Designing a minibinder against a Campylobacter tetratricopeptide repeat protein

The site on this Campylobacter tetratricopeptide repeat protein poses a problem of mixed chemistry. Aromatic and aliphatic side chains lie among acidic and basic ones, across both helices and loops, so a binder has to cover greasy surface while accommodating the charges beside it. Our starting point is a minibinder of 69 residues with three helices. All structures and outcomes here are computed, and none has been measured.

Target sequence: MKKNLGIALFASFLFGYDASDLPWAKKACKQGDSDGCHVLGFLYQEGLGVEQNYQKAVEYYKKACNKNNARACAGLGFAYNAGSGVRQNYFEAFKYFKKACDLKHALGCASVGRLYITGEGVRQDKYMAKEYFGKACDLGEQEWGCDKYRALNR

Starting binder sequence: SEEELRREIRRAVFAEARRIAARDPGRRFDPSDLAALAELLLPDLRGPDPSPTPRALREAVRRILERRR

Computed backbone of the complex, before any changes:
């Protein structure tokens, strides 16, 4: 029903997802829609319309990321980085951030760059960090992309 | 605490995004990208330096969000 309603979709997308999206997200995810699974994971992560549950958020993000939803892959990266709903694991965080970056998620690319700076989950490497901050910059990320890239050009 | 700072940053990011979108209907923010941005901001603010005041945090967040496309 939402196809060919670009203006309506544009207007509803201005405010993002909230608790009222829960029935749609559940149905869409059950039907294999990765956007539905991603939104459902986000609703559990933030406790919107459901009791907050990081473990369920990770479950739904995995389903969405397996279908190449970039935002869900980034969400998994952050979950493993912080240990939210899973045991903290920088190697898994790197894997999911890199997948998000390959799927053109700017903050995913920035996050890979950050891990190369800190040596968490990968061997520290300023050269690789600069490369990934550059990718984030090319995708429009200023604070953790272009600014970080320029800082490493000294 | 780190969890308290994380929640404070998240709250500031979402609040400022809504203020910007209310004033400029052409500006859109995906909530999951806002959550990701808040997570990236946390390490920058967690260090040995004192946490910013709520006003300073809002101003920093506004500058960051206004630079995004």
């Amino acid at each position: 029903m939402k196809k060919n309603l670009g203006i309506a979709l544009f207007a509803s997308f201005l405010f993002g997802y909230d608790a009222s999206d829960l029935p749609w997200a559940k149905k869409a995810c059950k039907q294999g829609d990765s956007d539905g699974c991603h939104v459902l994971g986000f609703l559990y992560q933030e406790g919107l319309g459901v009791e907050q549950n990081y473990q369920k958020a990770v479950e739904y993000y995995k389903k969405a990321c397996n279908k190449n939803n970039a935002r869900a892959c980034a969400g998994l990266g952050f979950a493993y980085n912080a240990g939210s709903g899973v045991r903290q694991n920088y190697f898994e965080a790197f894997k999911y951030f890199k997948k998000a970056c390959d799927l053109k998620h700017a903050l995913g690319c920035a996050s890979v760059g950050r891990l190369y700076i800190t040596g968490e989950g990968v061997r520290q490497d300023k050269y690789m960090a600069k490369e990934y901050f550059g990718k984030a910059c090319d995708l429009g990320e200023q604070e953790w992309g272009c600014d970080k890239y320029r800082a490493l050009n000294r | 605490s780190e969890e308290e700072l994380r929640r404070e940053i998240r709250r500031a990011v979402f609040a400022e995004a809504r203020r910007i979108a209310a004033r400029d209907p052409g500006r859109r923010f995906d909530p999951s990208d806002l959550a990701a941005l808040a997570e990236l901001l946390l390490p920058d603010l967690r260090g040995p330096d004192p946490s910013p005041t709520p006003r300073a945090l809002r101003e920093a967040v506004r500058r960051i969000l206004e630079r995004r496309r």

Each step mutates the binder and is compared with the current lead, which at first is the starting design.

Step 1. For Arg6Val with Asp44Glu, predicted binding to the target is far lower. Arg6, in helix 1, only grazes target Ala82, while Asp44, in helix 2, hydrogen bonds to target Trp144 and sits near the like charge of Glu143. The mutant has no reliably modelled pose, so there are no new contacts to inspect, and we cannot say which mutation is responsible. Neither is kept.

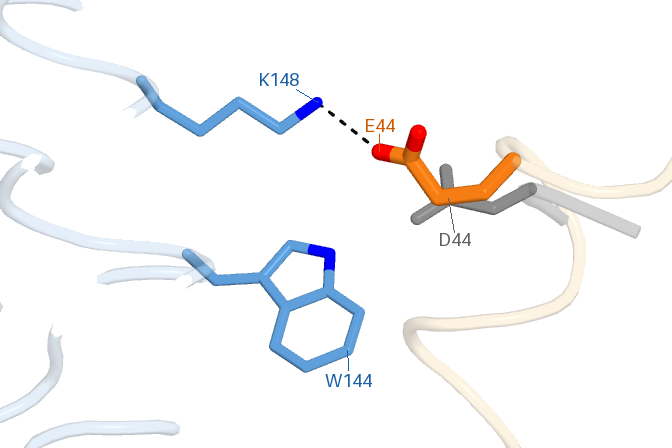
Asp44Glu beside target Trp144 and Lys148, with the old side chain in gray, the new one in orange and the target's residues in blue. Throughout, dashed lines are the polar contacts of just the one model drawn; the discussion ignores those that don't recur across predictions.

Step 2. Introduce Arg28Gly and Asp30His and what you get is a large decline in predicted binding. Both lie in the loop before helix 2. Arg28 brushes target Phe13 and Leu14, and Asp30 hydrogen bonds to target Tyr17 and forms a salt bridge with Arg71. Again the complex cannot be modelled with confidence. Histidine may suit that polar spot poorly, or glycine may loosen the loop, but the pair does not separate these possibilities. Both are dropped.

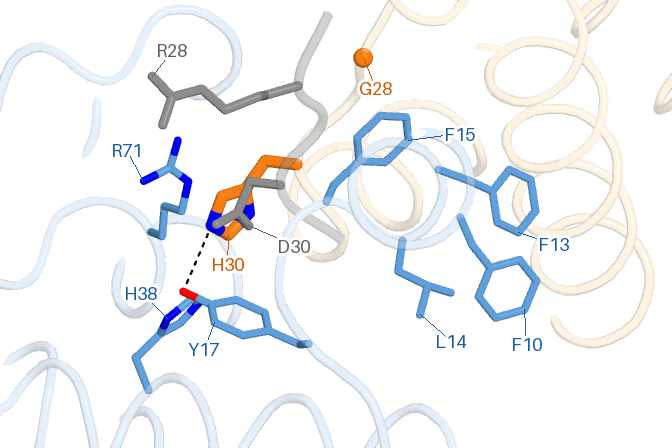
Asp30His and Arg28Gly, with target residues including Phe13, Leu14, Tyr17 and Arg71.

Step 3. As a result of Ala35Leu, predicted affinity toward the target is lost. Ala35, in helix 2, lies at the fringe of target Phe42, Gln45 and Glu46, and leucine only skims Gln45. Elsewhere, binder Asp33 loses its salt bridge to target Arg71 and binder Leu40 leaves target Phe78, although binder Asp33 and Asp44 pick up target Leu107 and Lys148, respectively. My reading is that the extra bulk shifts the helix without finding useful packing. Alanine stays.

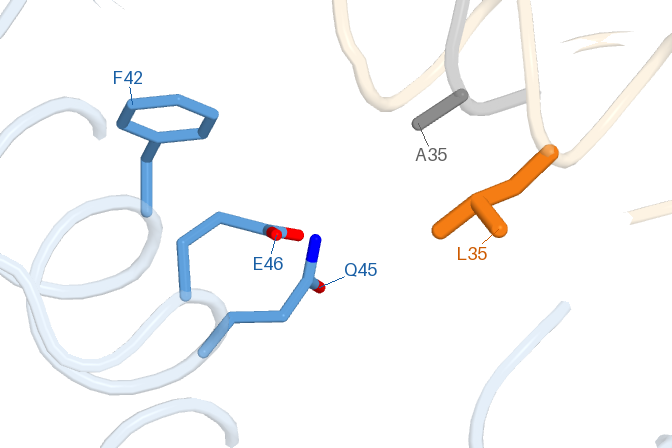
Ala35Leu next to target Phe42, Gln45 and Glu46.

Step 4. For Pro31Trp with Leu40Val, binding is predicted to be much lower. Pro31, at the start of helix 2, rests against target Gly16, Tyr17 and Phe42. Further along, Leu40 lies against target Phe78, Leu107 and Trp144. No trustworthy pose emerges for the mutant. A rigid indole could crowd the first patch, and a shorter, branched valine could underfill the second, but neither is tested alone. The current lead stands.

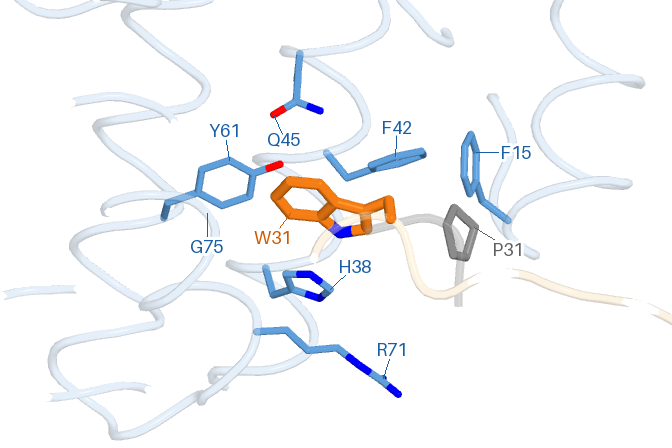
Pro31Trp among target residues including Phe15, His38, Phe42 and Tyr61.

Step 5. Introduce Ala60Arg and you get an improvement in predicted binding. Ala60, in helix 3, has no persistent contact with the target, whereas arginine reaches target Glu143 and forms a salt bridge. That carboxylate lies near binder Asp44, so an added positive charge plausibly suits this acidic neighbourhood. The Arg60 design becomes the current lead.

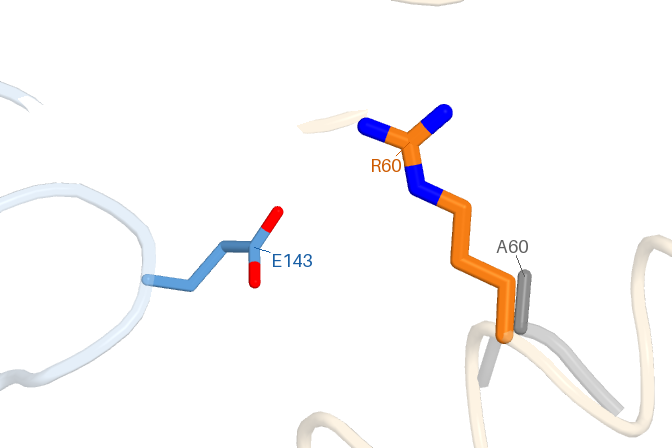
Ala60Arg and target Glu143.

Step 6. As a result of Ala21His, predicted affinity is neither gained nor lost. Ala21, in helix 1, makes no lasting contact, and the imidazole just reaches target Leu14 and Phe15. Such a glancing encounter probably buries too little surface to matter. The mutation is not kept.

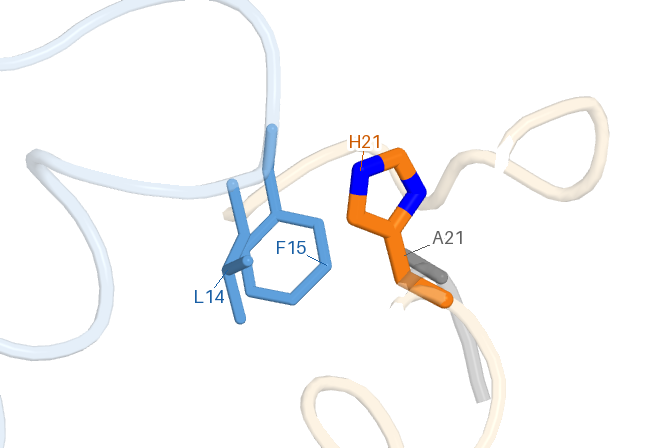
Ala21His near target Leu14 and Phe15.

Step 7. For Ala36Tyr, predicted binding to the target is higher. Ala36, in helix 2, sits against target Phe78 and Leu107. Tyrosine lies along target Ala74, Gly75, Phe78 and His105, and hydrogen bonds to the backbone of Arg71 and Gly75. Small target residues leave room for a ring and expose the main chain to its hydroxyl, which may explain the gain in this background. Tyr36 joins Arg60 in the current lead.

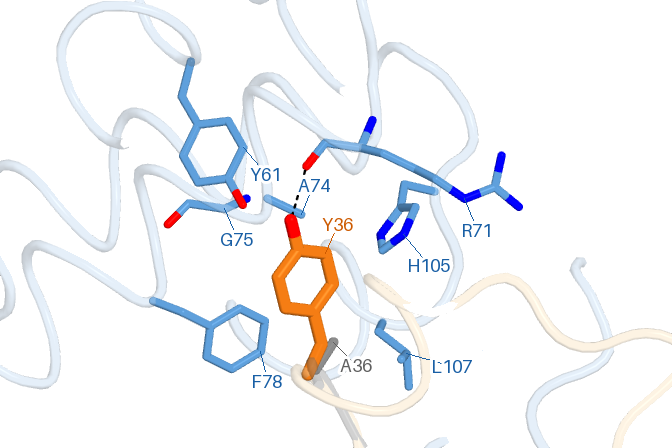
Ala36Tyr with target residues including Arg71, Ala74, Gly75, Phe78 and His105.

Step 8. Introduce Tyr36His and there is no real shift in predicted binding. Histidine gives up the hydrogen bonds to the target backbone at Arg71 and Gly75, bonding instead to Ser111 and the backbone of Leu107. It nestles against target Phe78, Phe97, His105 and Leu107, and binder Asp33 also gains contact with that leucine. One polar ring apparently substitutes for another by finding different partners. The current lead keeps tyrosine.

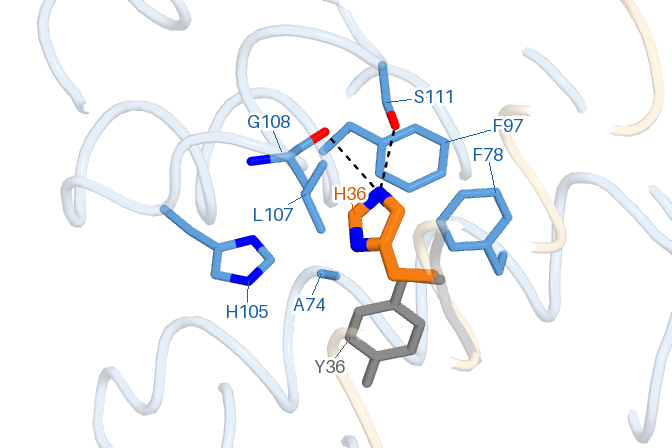
Tyr36His with target residues including Phe78, Phe97, His105, Leu107 and Ser111.

Step 9. As a result of Leu37Met and Pro43Gly, both in helix 2, predicted affinity is gained. Leu37 contacts target Trp144, and the longer, more flexible methionine spans both Trp144 and Leu107. Pro43 presses on target Arg114, which glycine hardly reaches. Around them, the backbone of binder Leu40 gains a hydrogen bond to target Arg114, binder Asp44 forms a salt bridge with target Lys148, and binder Asp33 meets target Leu107, while binder Ser32 slips off target Phe42. Fuller packing or a helix relieved of proline could each contribute, so the credit belongs to the pair. Both enter the current lead.

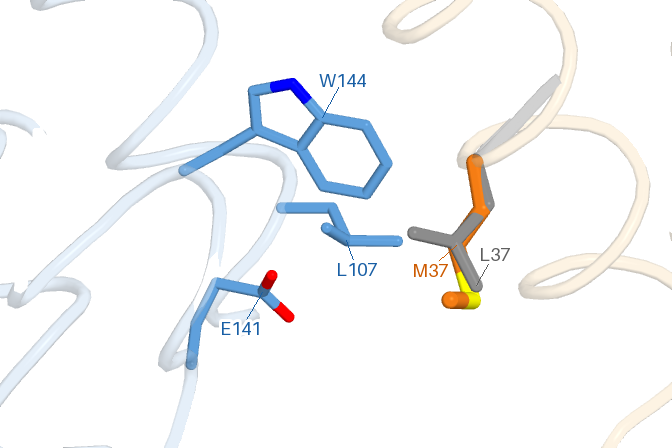
Leu37Met beside target Leu107, Glu141 and Trp144.

Step 10. For Ile64Val with Arg67Leu, both in helix 3, predicted binding is lower. Valine preserves the contacts of Ile64 with target Glu143 and Trp144. Leucine still touches target Gln142 but forfeits the salt bridges of Arg67 to target Glu143 and Asp147, while also removing a like charge near target Arg150. The lost charge pairing is the likelier cause, although the smaller valine cannot be excluded. Neither mutation is retained.

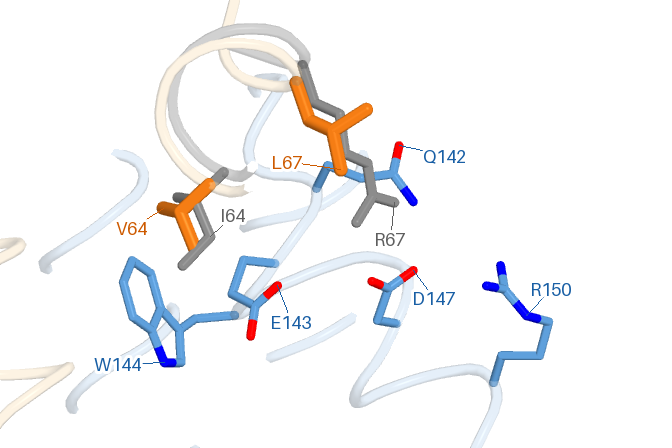
Arg67Leu and Ile64Val with target Gln142, Glu143, Trp144, Asp147 and Arg150.

Step 11. Introduce Ala21His with Asp30Asn and what you get is no shift in predicted binding. Ala21 now grazes target Phe15, and histidine settles against target Leu14. Asn30 keeps the hydrogen bond to target Tyr17 and replaces the salt bridge to target Arg71 with a hydrogen bond. This suggests that a neutral side chain of similar shape can do the job of aspartate here. The current lead is unchanged.

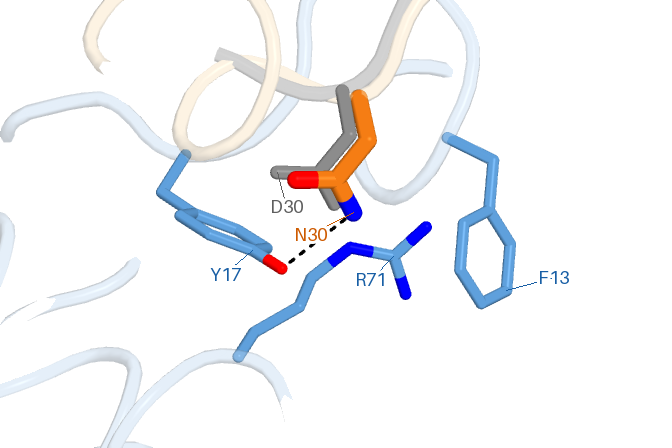
Asp30Asn with target Phe13, Tyr17 and Arg71.

Step 12. As a result of Ala21His alone, predicted affinity neither rises nor falls. Histidine again trades a light touch on target Phe15 for packing against Leu14. Since it is neutral by itself, it is unlikely to have masked a cost of Asp30Asn in the previous step. Ala21 remains.

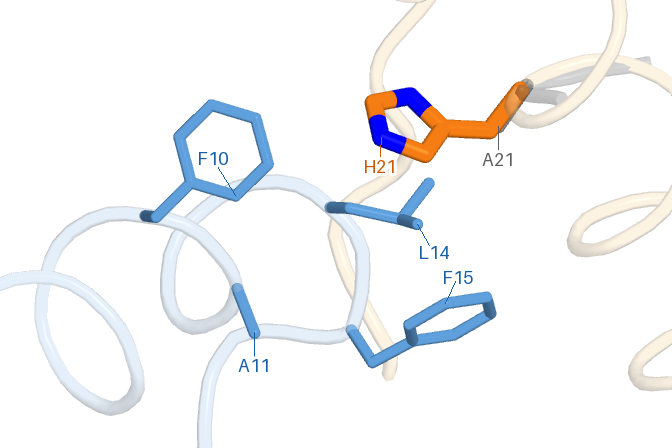
Ala21His near target Phe10, Ala11, Leu14 and Phe15.

Step 13. For Ala35Gly, predicted binding to the target is steady. Removing the methyl group ends the faint contacts with target Phe42, Gln45 and Glu46. Taken with the leucine result, this suggests a position that contributes little but has limited room for bulk. Glycine is not adopted.

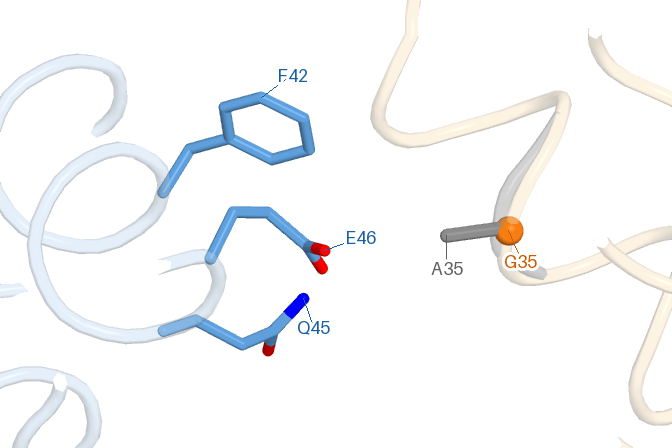
Ala35Gly next to target Phe42, Gln45 and Glu46.

Step 14. Introduce Tyr36Ala and predicted binding shows no appreciable shift. Alanine loses the hydrogen bonds to the target backbone and returns to target Phe78 and Leu107, while binder Ser32 regains target Phe42. The contacts do not explain why undoing an earlier gain costs so little. Met37 and Gly43 have arrived since then, so the value of tyrosine may depend on its background. The current lead retains Tyr36.

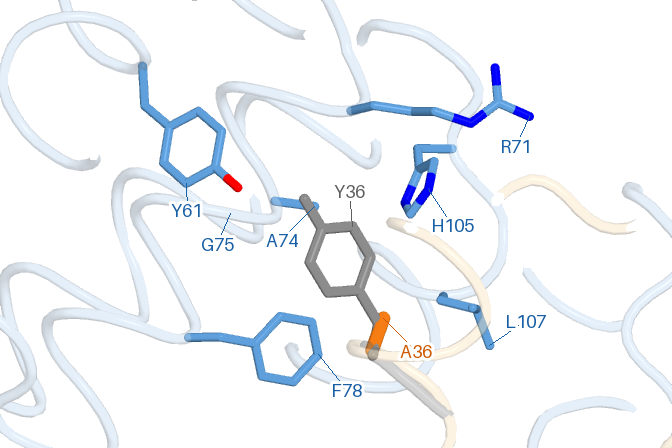
Tyr36Ala with target residues including Arg71, Gly75, Phe78, His105 and Leu107.

Step 15. As a result of Pro31Arg, predicted affinity is neither gained nor lost. In the current lead, proline lies against target Leu14, Phe15, Tyr17 and Phe42. Arginine keeps Phe42, makes a main-chain hydrogen bond with the backbone of Phe15, and also bonds to the backbone of Tyr17. Next door, binder Ser32 gains packing on target Phe42 but loses its hydrogen bond to target His38. Polar contacts seem to offset the lost packing, so proline is replaceable, though it stays.

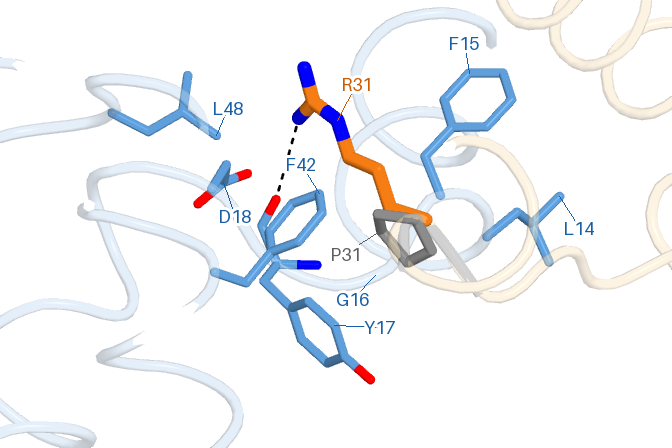
Pro31Arg with target residues including Leu14, Phe15, Tyr17 and Phe42.

Step 16. For Arg18Ile with Asp44Phe, predicted binding is about the same. Arg18, in helix 1, only skirts target Phe15, whereas isoleucine contacts target Ile7, Phe10, Ala11 and Leu14, and binder Phe14 gains packing on the same stretch. Phe44 lies against target Arg114, Phe133, Trp144 and Lys148. It sheds the like charge near Glu143, but also the salt bridges to Arg114 and Lys148 and the hydrogen bond to Trp144. Binder Leu40 loses its contact with target Leu107 and its backbone bond to Arg114. New hydrophobic contacts may balance these losses, though the separate effects are unknown. Neither mutation is kept.

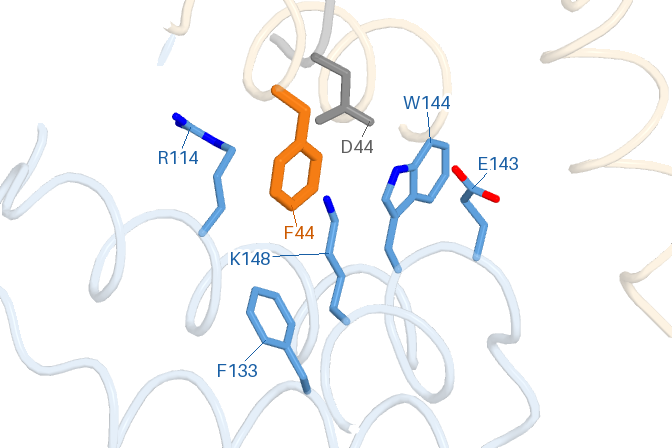
Asp44Phe with target Arg114, Phe133, Glu143, Trp144 and Lys148.

The best design is the one from step 9, carrying Ala36Tyr, Leu37Met, Pro43Gly and Ala60Arg. It is predicted to bind far better than the start, with a confidently modelled interface.

Final binder sequence: SEEELRREIRRAVFAEARRIAARDPGRRFDPSDLAYMAELLLGDLRGPDPSPTPRALRERVRRILERRR

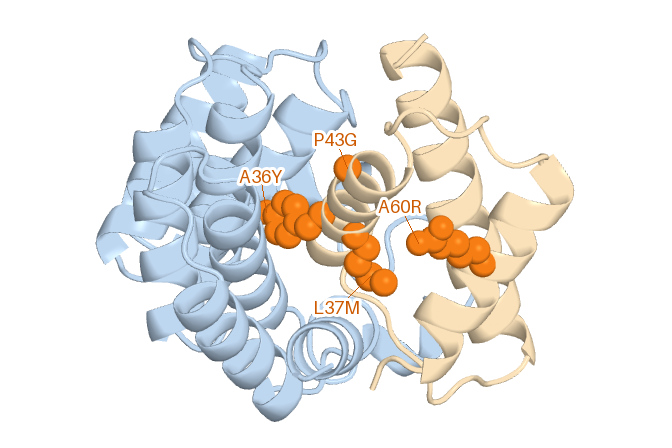
The whole final complex, with the target in pale blue, the binder in pale orange and the side chains that differ from the start as orange spheres.

The predictions favor a binder whose second helix lays hydrophobic side chains, Met37, Leu40 and Leu41, over the patch formed by target Phe78, Leu107 and Trp144. Methionine at 37 is favored together with glycine in place of proline at 43. Binder position 36 accepts tyrosine or histidine, although alanine does about as well in the final background. Helix 3 should bring positive charge to target Glu143 and Asp147: Arg60 gives the clearest single case, and the evidence for Arg67 comes from a paired mutation.

At binder position 30, the models favor a compact hydrogen-bonding residue, aspartate or asparagine, facing target Tyr17 and Arg71. Position 35 is best kept small, while 21 tolerates histidine and 31 arginine. Asp44 pairs with target Arg114 and Lys148, though phenylalanine is accepted there alongside Ile18. What the predictions disfavor is leucine at 35, the loss of Arg67 together with a shorter residue at 64, and, most strongly, the pairs Arg6Val with Asp44Glu, Arg28Gly with Asp30His, and Pro31Trp with Leu40Val, whose individual members remain untested.